Mutating a nanobody against an XRE family regulator

The target is a DNA-binding XRE family transcriptional regulator from Betaproteobacteria.

Target sequence: MDKNEQRLKMIGASIKRKREETGYTQKLVAEHLDITEKTYSEYERGKTQPPLLKLIAIAEFFECRLDELLVGISPAPDDQAQHIASLLHGLKRADRHHIVKIVEKIVLIAKGKIKVDT

Starting nanobody, numbered sequentially along the chain: EVQLVESGGRLVRTGGSLRLSCAASGSTFSIKRVGWFRQAPGKEREVVALIELGDGRTWHADFVKGRFTISRDNAKNTVYLQMNSLKPEDTAVYYCAAAVPGRYGLYWGQGTQVTVSS

Structure prediction before any mutation:
């Protein structure tokens, strides 16, 4: 099997899994994405490569991160990064933003780029 | 968070009408979309209708088109399902569910029973 064929099937399987978690039909999702049900079904089956902006729209519609549609394809963060990501997963966007800002400052302190008392 | 409470389910005769209500409480400003789903005994849950709260766009499943209408009352934080020309095959537990940006999956209500008799 072609490596890219395998990648498309993995992306399609992730899309299908996310849709099934919502209970939405392929027809419903296709209509919201302004594409045909046939085209959407081909995405889920790995028969047709979704354009990047359609893949982003799919992730937005399912309220998931884009990387969740790329499971097994994108470079995985290390275990600690994955753990932090899972802790952030259920937070509101505003709270998540604030935590990310705090983490950024802690990293700069650890790298010696800013001081704690600043 | 978001809490959803369905109401209005009861026994009705074939050809009758019924209006279901989905009252939302909690962080209701963040709700992006509300859907009605149903599950009959021994069958998989299926989406019935959907409303986007931002622009008011609606979707209805083919098996209910012309008979059911989803609508909303923003002042009451309530979404409705008007069910007309009811058939015995509409017998199910009806659930409302809400999509919230940054939350994975849907917030589900507890369901309300609709029974349509001959």
């Amino acid at each position: 099997m072609d490596k890219n064929e395998q990648r498309l099937k993995m992306i399609g399987a992730s899309i299908k899994r996310k849709r099934e978690e919502t209970g939405y039909t392929q027809k419903l999702v296709a209509e919201h994405l302004d594409i045909t049900e046939k085209t959407y079904s081909e995405y889920e089956r790995g028969k047709t490569q979704p354009p990047l902006l359609k893949l982003i729209a799919i992730a937005e519609f399912f309220e998931c991160r884009l990387d969740e549609l790329l499971v097994g394809i994108s470079p995985a963060p290390d275990d600690q990064a994955q753990h932090i990501a899972s802790l952030l997963h259920g937070l509101k966007r505003a709270d998540r933003h604030h935590i990310v800002k705090i983490v950024e400052k802690i990293v700069l302190i650890a790298k010696g780029k800013i001081k704690v008392d600043t | 968070e978001v809490q959803l409470v369905e109401s209005g389910g009861r026994l009705v005769r074939t050809g009758g009408s019924l209006r279901l209500s989905c009252a939302a409480s909690g962080s209701t400003f963040s709700i992006k979309r509300v859907g009605w789903f149903r599950q009959a005994p021994g069958k998989e849950r299926e989406v019935v209708a959907l409303i986007e709260l931002g622009d008011g766009r609606t979707w209805h499943a083919d098996f209910v088109k012309g008979r059911f209408t989803i609508s909303r009352d923003n002042a009451k934080n309530t979404v409705y399902l008007q069910m007309n020309s009811l058939k015995p095959e509409d017998t199910a537990v009806y659930y409302c569910a809400a999509a919230v940006p940054g939350r994975y999956g849907l917030y589900w209500g507890q369901g309300t029973q609709v029974t349509v008799s001959s």

All structures and binding effects here come from computation, not experiment.

The first variant combines Leu50→Tyr in the nanobody's CDR2 with Ala99→Met in CDR3, and predicted binding is reduced. Leu50 rests against target Tyr24 and Leu28, while Ala99 only grazes that tyrosine. The model cannot place the variant reliably. Both replacements are larger, so crowding is plausible, but neither can be singled out.

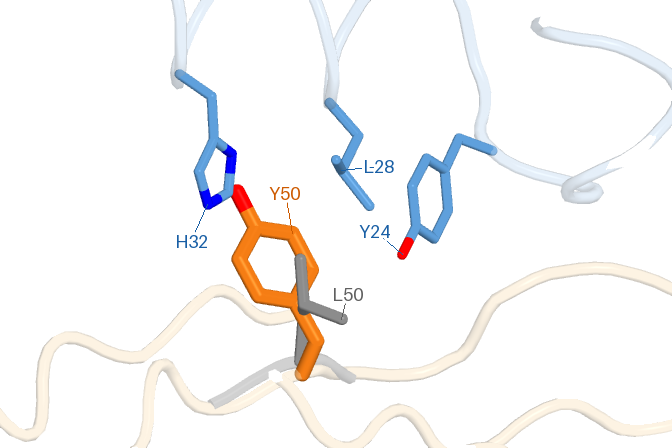
Leu50→Tyr is overlaid on the earlier pose, with the old side chain gray, the new one orange, and target Tyr24, Leu28 and His32 blue. These views use one predicted model apiece and draw its polar contacts as dashes; a bond that most other predictions lack is treated as absent in the text.

With Arg33→Leu in CDR1 and Tyr104→Asn in CDR3, the nanobody scores below the starting design. Arg33 hydrogen-bonds to target Tyr24 and lies against Phe61, and Tyr104 hydrogen-bonds to target Arg65 and Glu68. The shorter replacements may not sustain these contacts, although there is no dependable pose to confirm it.

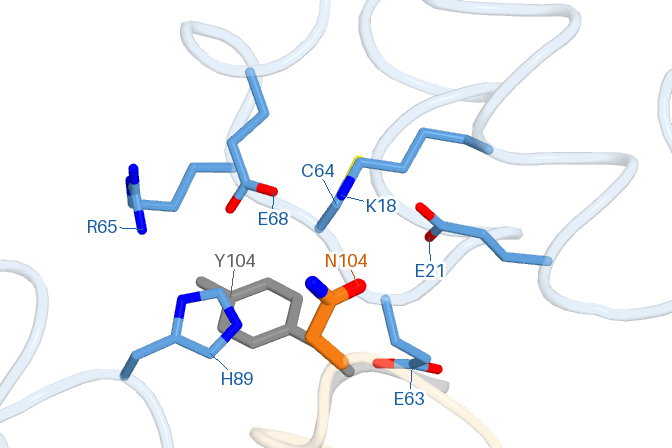
Tyr104→Asn is overlaid on the earlier pose near target Lys18, Glu21, Glu63, Arg65 and Glu68.

Leu50→Phe alone is predicted to be damaging, and leaves the binding orientation uncertain. Phenylalanine is hydrophobic like leucine, which suggests that the space beside target Tyr24 and Leu28 is poorly shaped for a rigid ring.

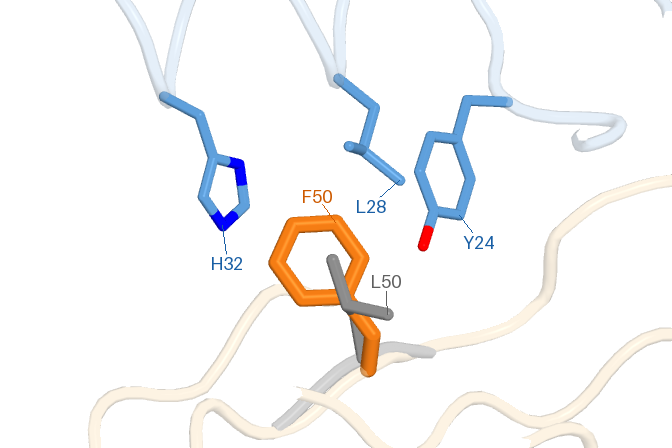
Leu50→Phe is superimposed on the earlier pose beside target Tyr24, Leu28 and His32.

Arg103→Lys in CDR3 leaves predicted binding essentially unchanged. Both side chains are positive and only brush target Glu63. The starting sequence remains the working design.

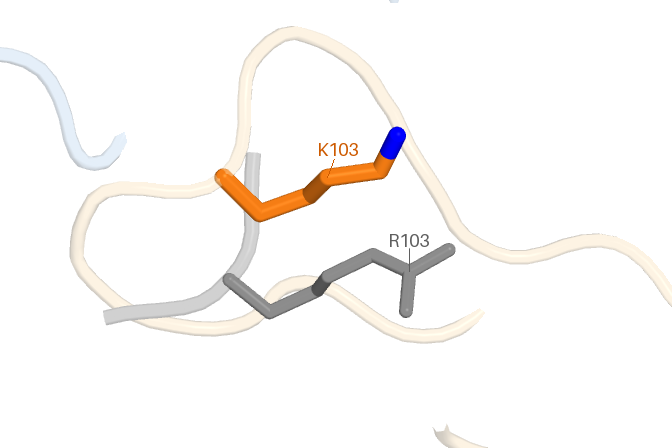
Arg103→Lys is shown in close-up.

Arg57→Asn in CDR2 makes the nanobody less likely to bind, by the model. Arg57 has only marginal contact with target His32, and the variant finds no convincing placement. The contacts do not explain the loss.

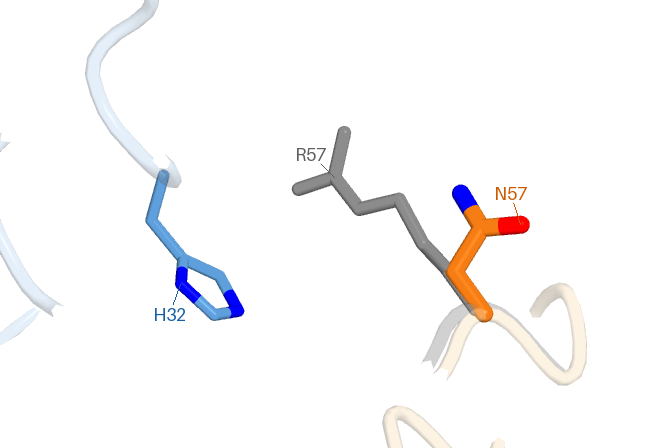
Arg57→Asn is overlaid on the earlier pose near target His32.

The CDR3 mutation Gly102→Ile scores below the working design. Gly102 just reaches target Glu63, and the variant's pose is unreliable. Glycine permits backbone shapes that a branched residue resists, so the loop may need that freedom.

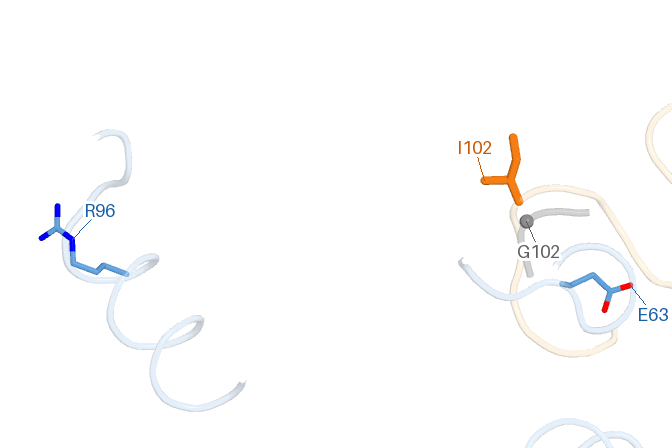
Gly102→Ile is drawn with target Glu63 and Arg96.

Arg103→Glu is predicted to be tolerated, with no clear gain. Contact with target Glu63 stays faint despite the reversed charge. Elsewhere, nanobody Trp59 gains packing against target Glu31 and nanobody Tyr104 a hydrogen bond to target Glu21, while the Arg33 bond to target Tyr24 and the Tyr104 packing against target Glu68 disappear. These changes may cancel out, and the mutation is not kept.

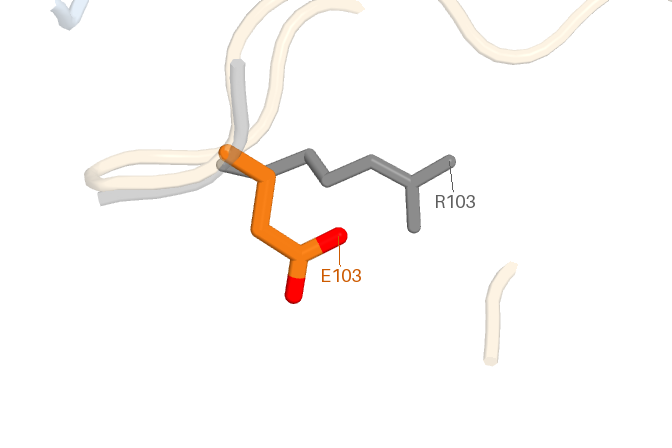
Arg103→Glu is shown in close-up.

With Pro101→Arg in CDR3, the modelled interface improves. Proline skims target Glu63, and arginine has no lasting partner, so the benefit is probably indirect, perhaps from releasing proline's constraint on the loop. Nanobody Arg33 trades its hydrogen bond to target Tyr24 for a salt bridge with Glu63. Framework Val47 gains a backbone hydrogen bond with target Gly23 and packing against Tyr24, while nanobody Tyr104 stops packing against target Glu68. This becomes the working design.

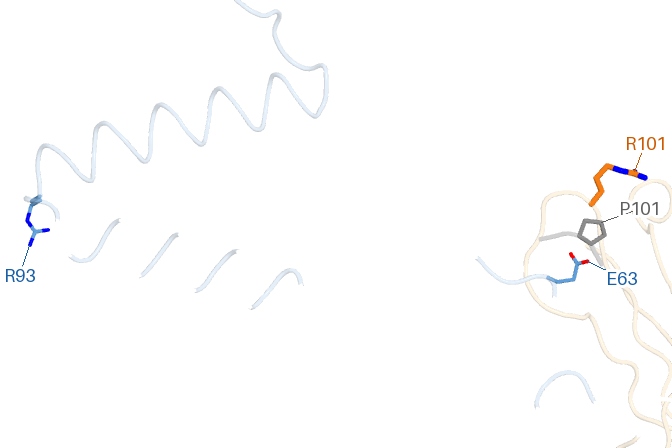
Pro101→Arg is drawn with target Glu63 and Arg93.

Tyr104→Phe is predicted to be advantageous. In the working design, the tyrosine lies against target Glu63, Cys64 and Arg65. Without its hydroxyl, the ring settles among target Lys18, Glu21, Thr22, Phe62 and Cys64, and the residue's backbone hydrogen-bonds to that of Glu63. This site appears to suit a nonpolar ring, as even charged residues offer carbon chains to pack against. Nanobody Lys32 and Arg57 also gain hydrogen bonds to the target backbone at Glu60 and Glu31, respectively, although the recent Arg33 and Val47 gains are lost. Phe104 is carried forward.

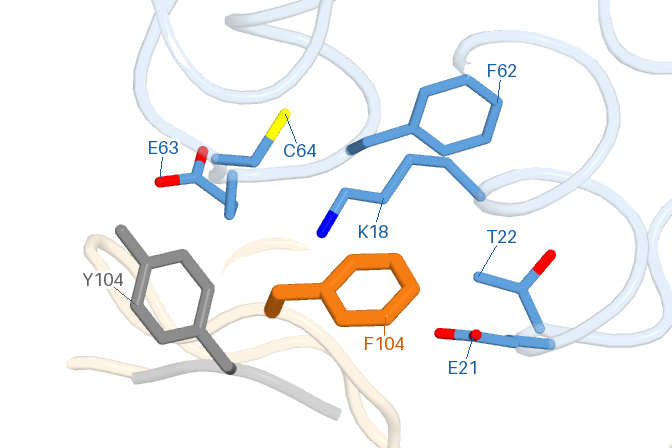
Tyr104→Phe is shown with the old binder overlaid on the new pose, among target Lys18, Glu21, Thr22, Phe62, Glu63 and Cys64.

After Trp59→His in CDR2, the modelled interface deteriorates sharply. Tryptophan covers target Leu28 and Glu31 and hydrogen-bonds to the glutamate. Histidine touches both, plus target His32, but lacks that bond. New contact between nanobody Asp62 and target Lys27 does not compensate, suggesting that the large indole and its hydrogen bond matter more.

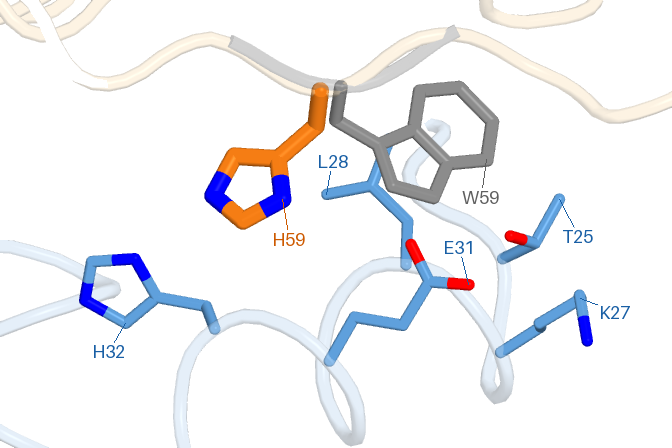
Trp59→His is drawn with target Thr25, Lys27, Leu28, Glu31 and His32.

Phe29→Ser in CDR1 improves predicted binding. Neither residue keeps contact with the target, and nanobody Arg57 loses its hydrogen bond to target Glu31 and a salt bridge with Asp34. The contacts therefore leave the gain unexplained. Ser29 joins the working design.

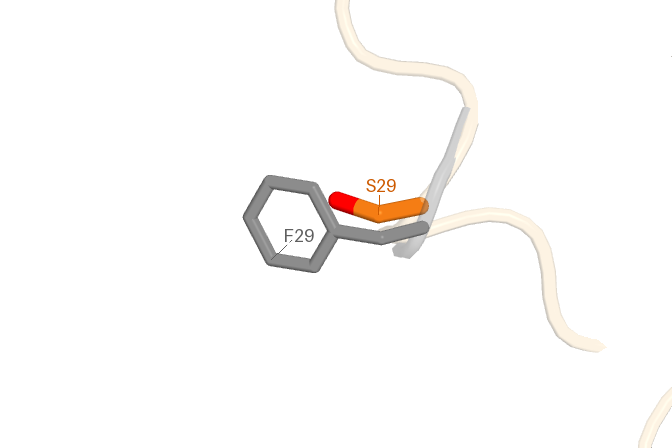
Phe29→Ser is shown in close-up.

Phe104→Asn scores far below the working design. Asparagine hydrogen-bonds to target Lys18 and Glu68, but the ring's packing and the backbone bond to target Glu63 are gone. Small polar contacts seem a poor substitute for filling this site.

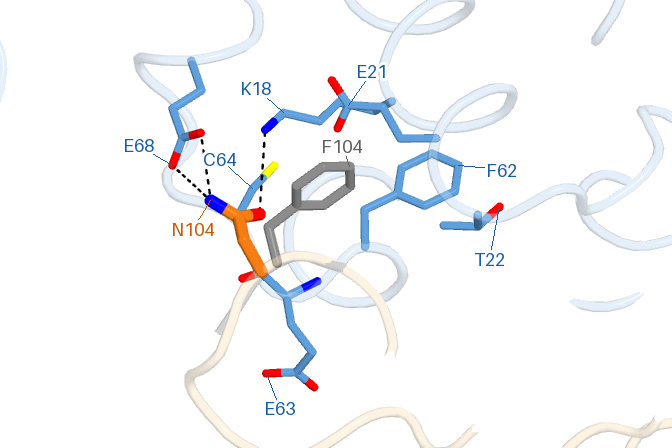
Phe104→Asn is drawn with target Lys18, Glu21, Thr22, Phe62, Glu63, Cys64 and Glu68.

Together, Gly102→Asp and Gly105→Glu in CDR3 greatly reduce predicted binding. Gly102 now makes a backbone hydrogen bond to target Glu63, which aspartate loses. Gly105 grazes target Phe62, whereas glutamate finds no steady partner. The bonds from nanobody Lys32 and Phe104 to the target backbone also vanish. Added negative charge near target Glu63 or lost flexibility could be responsible, through either mutation.

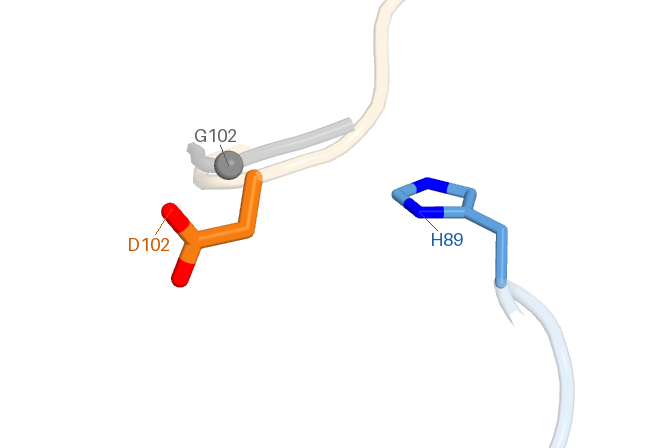
Gly102→Asp is shown near target His89, with the old binder overlaid on the new pose.

Pairing Leu50→Pro with Gly105→Ala is predicted to be severely damaging. No trustworthy pose shows what becomes of Leu50's packing against target Tyr24 and Leu28. Proline could distort the nanobody's strand, and alanine could restrict CDR3 near target Phe62, but their effects cannot be separated.

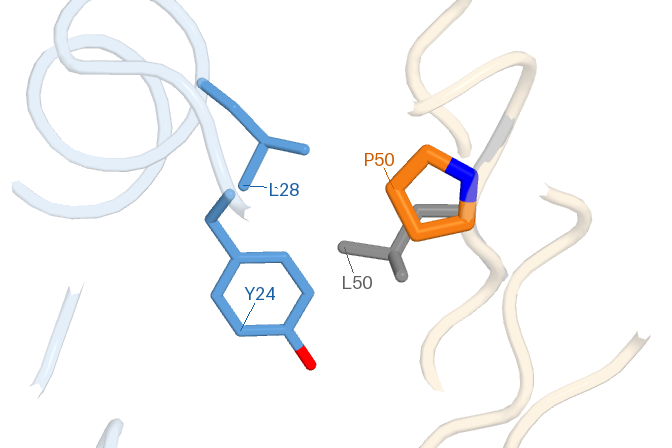
Leu50→Pro is overlaid on the earlier pose beside target Tyr24 and Leu28.

By the model, Trp59→Met is much less likely to bind. Methionine touches target Glu31 and His32 but gives up the Leu28 packing and Glu31 hydrogen bond. The nanobody shifts: its Arg33 and Val47 gain contacts, while its Lys32 and Phe37 lose some. Like histidine, methionine apparently cannot match tryptophan's combination of breadth and a well-placed donor.

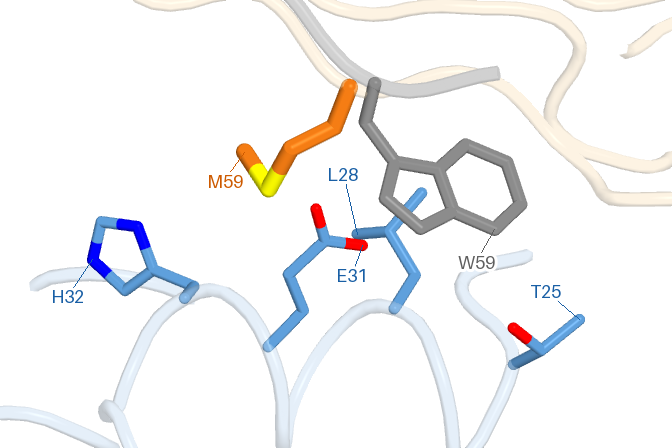
Trp59→Met is drawn with target Thr25, Leu28, Glu31 and His32.

The variant with Glu52→Ser in CDR2 and Arg101→Tyr scores far below the working design. Glu52 only lightly meets target His32 and Phe61, as Arg101 does target Glu63. With no reliable placement for the variant, these faint contacts cannot account for so large a drop.

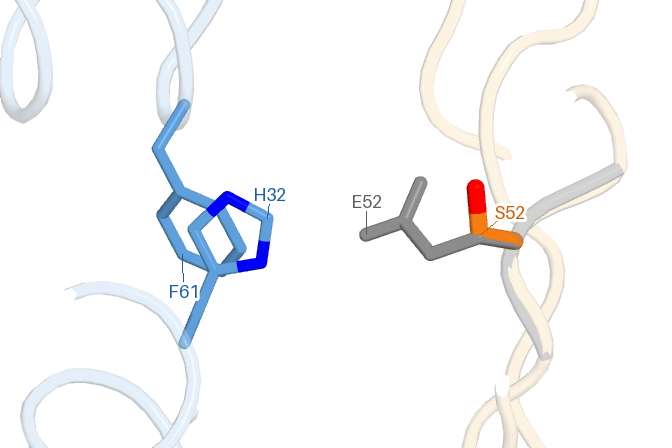
Glu52→Ser is superimposed on the earlier pose near target His32 and Phe61.

With Phe104→Arg, predicted binding is greatly reduced. Arginine forms a salt bridge with target Glu68 but brings its positive charge close to target Lys18. As with asparagine, the ring's packing and the backbone bond are lost, which is probably the shared cause, and repulsion may add to it.

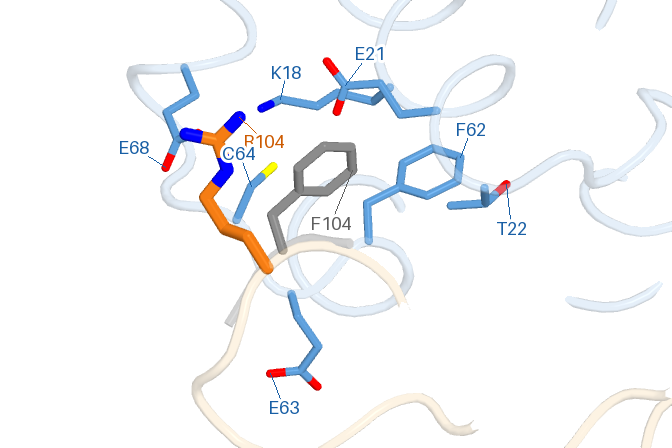
Phe104→Arg is drawn with target Lys18, Glu21, Thr22, Phe62, Glu63, Cys64 and Glu68.

When Phe104→Leu accompanies Leu106→Lys in CDR3, the modelled interface deteriorates. Leu104 lies against target Cys64 and Arg65, leaving most of the ring's partners. Position 106 exchanges target Thr22 for contacts with Tyr24 and Glu63, including a salt bridge to the latter. The pose moves, and nanobody Lys32 loses its hold on target Glu60 and Glu63. The new contacts apparently do not repay these losses, to which either mutation could contribute.

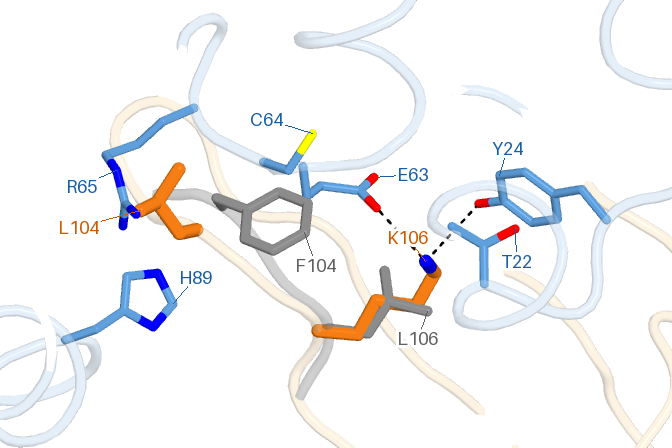
Phe104→Leu and Leu106→Lys are shown with the old binder overlaid on the new pose, near target Thr22, Tyr24, Glu63, Cys64 and Arg65.

Combining Leu50→Val with Arg101→Tyr scores above the working design, and both are kept. The smaller valine retains contact with target Leu28 but not Tyr24, while Tyr101 only brushes target Glu63. Nanobody Arg33 regains its hydrogen bond to target Tyr24, and nanobody Glu52 now packs against and hydrogen-bonds to target His32. Neither mutation can take sole credit. Because Tyr101 is accommodated here, its earlier pairing may have suffered from Glu52→Ser.

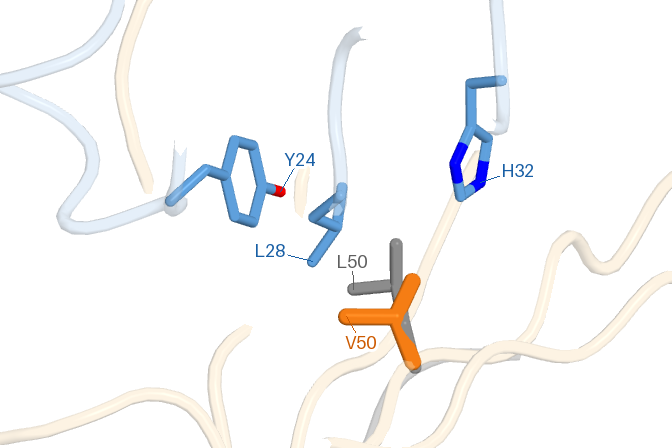
Leu50→Val is drawn with target Tyr24, Leu28 and His32.

The best design overall carries Phe29→Ser, Leu50→Val, Pro101→Tyr and Tyr104→Phe. Its predicted binding is far better than that of the start, and its interface is modelled with confidence.

Final nanobody: EVQLVESGGRLVRTGGSLRLSCAASGSTSSIKRVGWFRQAPGKEREVVAVIELGDGRTWHADFVKGRFTISRDNAKNTVYLQMNSLKPEDTAVYYCAAAVYGRFGLYWGQGTQVTVSS

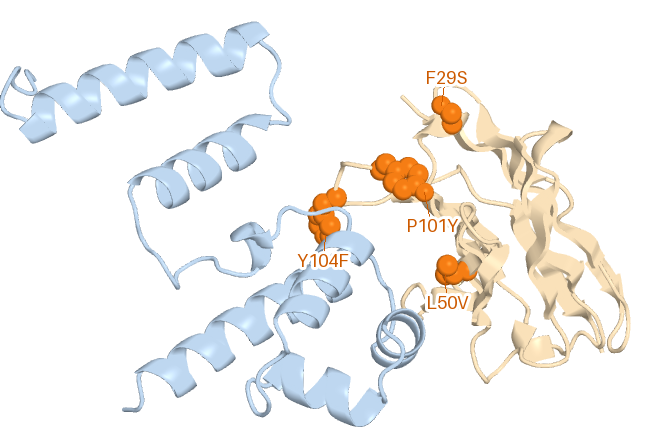
The whole complex shows the target in pale blue and the nanobody in pale orange, with side chains that differ from the start as orange spheres.

The predictions favor two aromatic anchors on the nanobody. Phe104 supplies a nonpolar ring among target Lys18, Glu21, Thr22 and Phe62, with a backbone bond to Glu63. Trp59 covers target Leu28 and hydrogen-bonds to Glu31. Nanobody Phe37, Val47, Val50 and Leu106 add hydrophobic packing across target Thr22, Gly23, Tyr24 and Leu28, with a modest aliphatic side chain preferred at position 50.

Around this core, the favored model pairs nanobody Lys32 with target Glu63, Arg57 with target Asp34 and Asp62 with target Lys27 through salt bridges. Hydrogen bonds link nanobody Arg33 to target Tyr24 and Phe61, and nanobody Glu52 to target His32. Glycine is favored at nanobody position 102 and is the cautious choice at 105. Position 103 accepts either charge, while serine at 29 and replacing proline at 101 appear to help indirectly. The predictions argue against a ring at 50, asparagine at 57, and above all trading either aromatic anchor for a small polar, charged or flexible side chain, even when it brings a new hydrogen bond or salt bridge.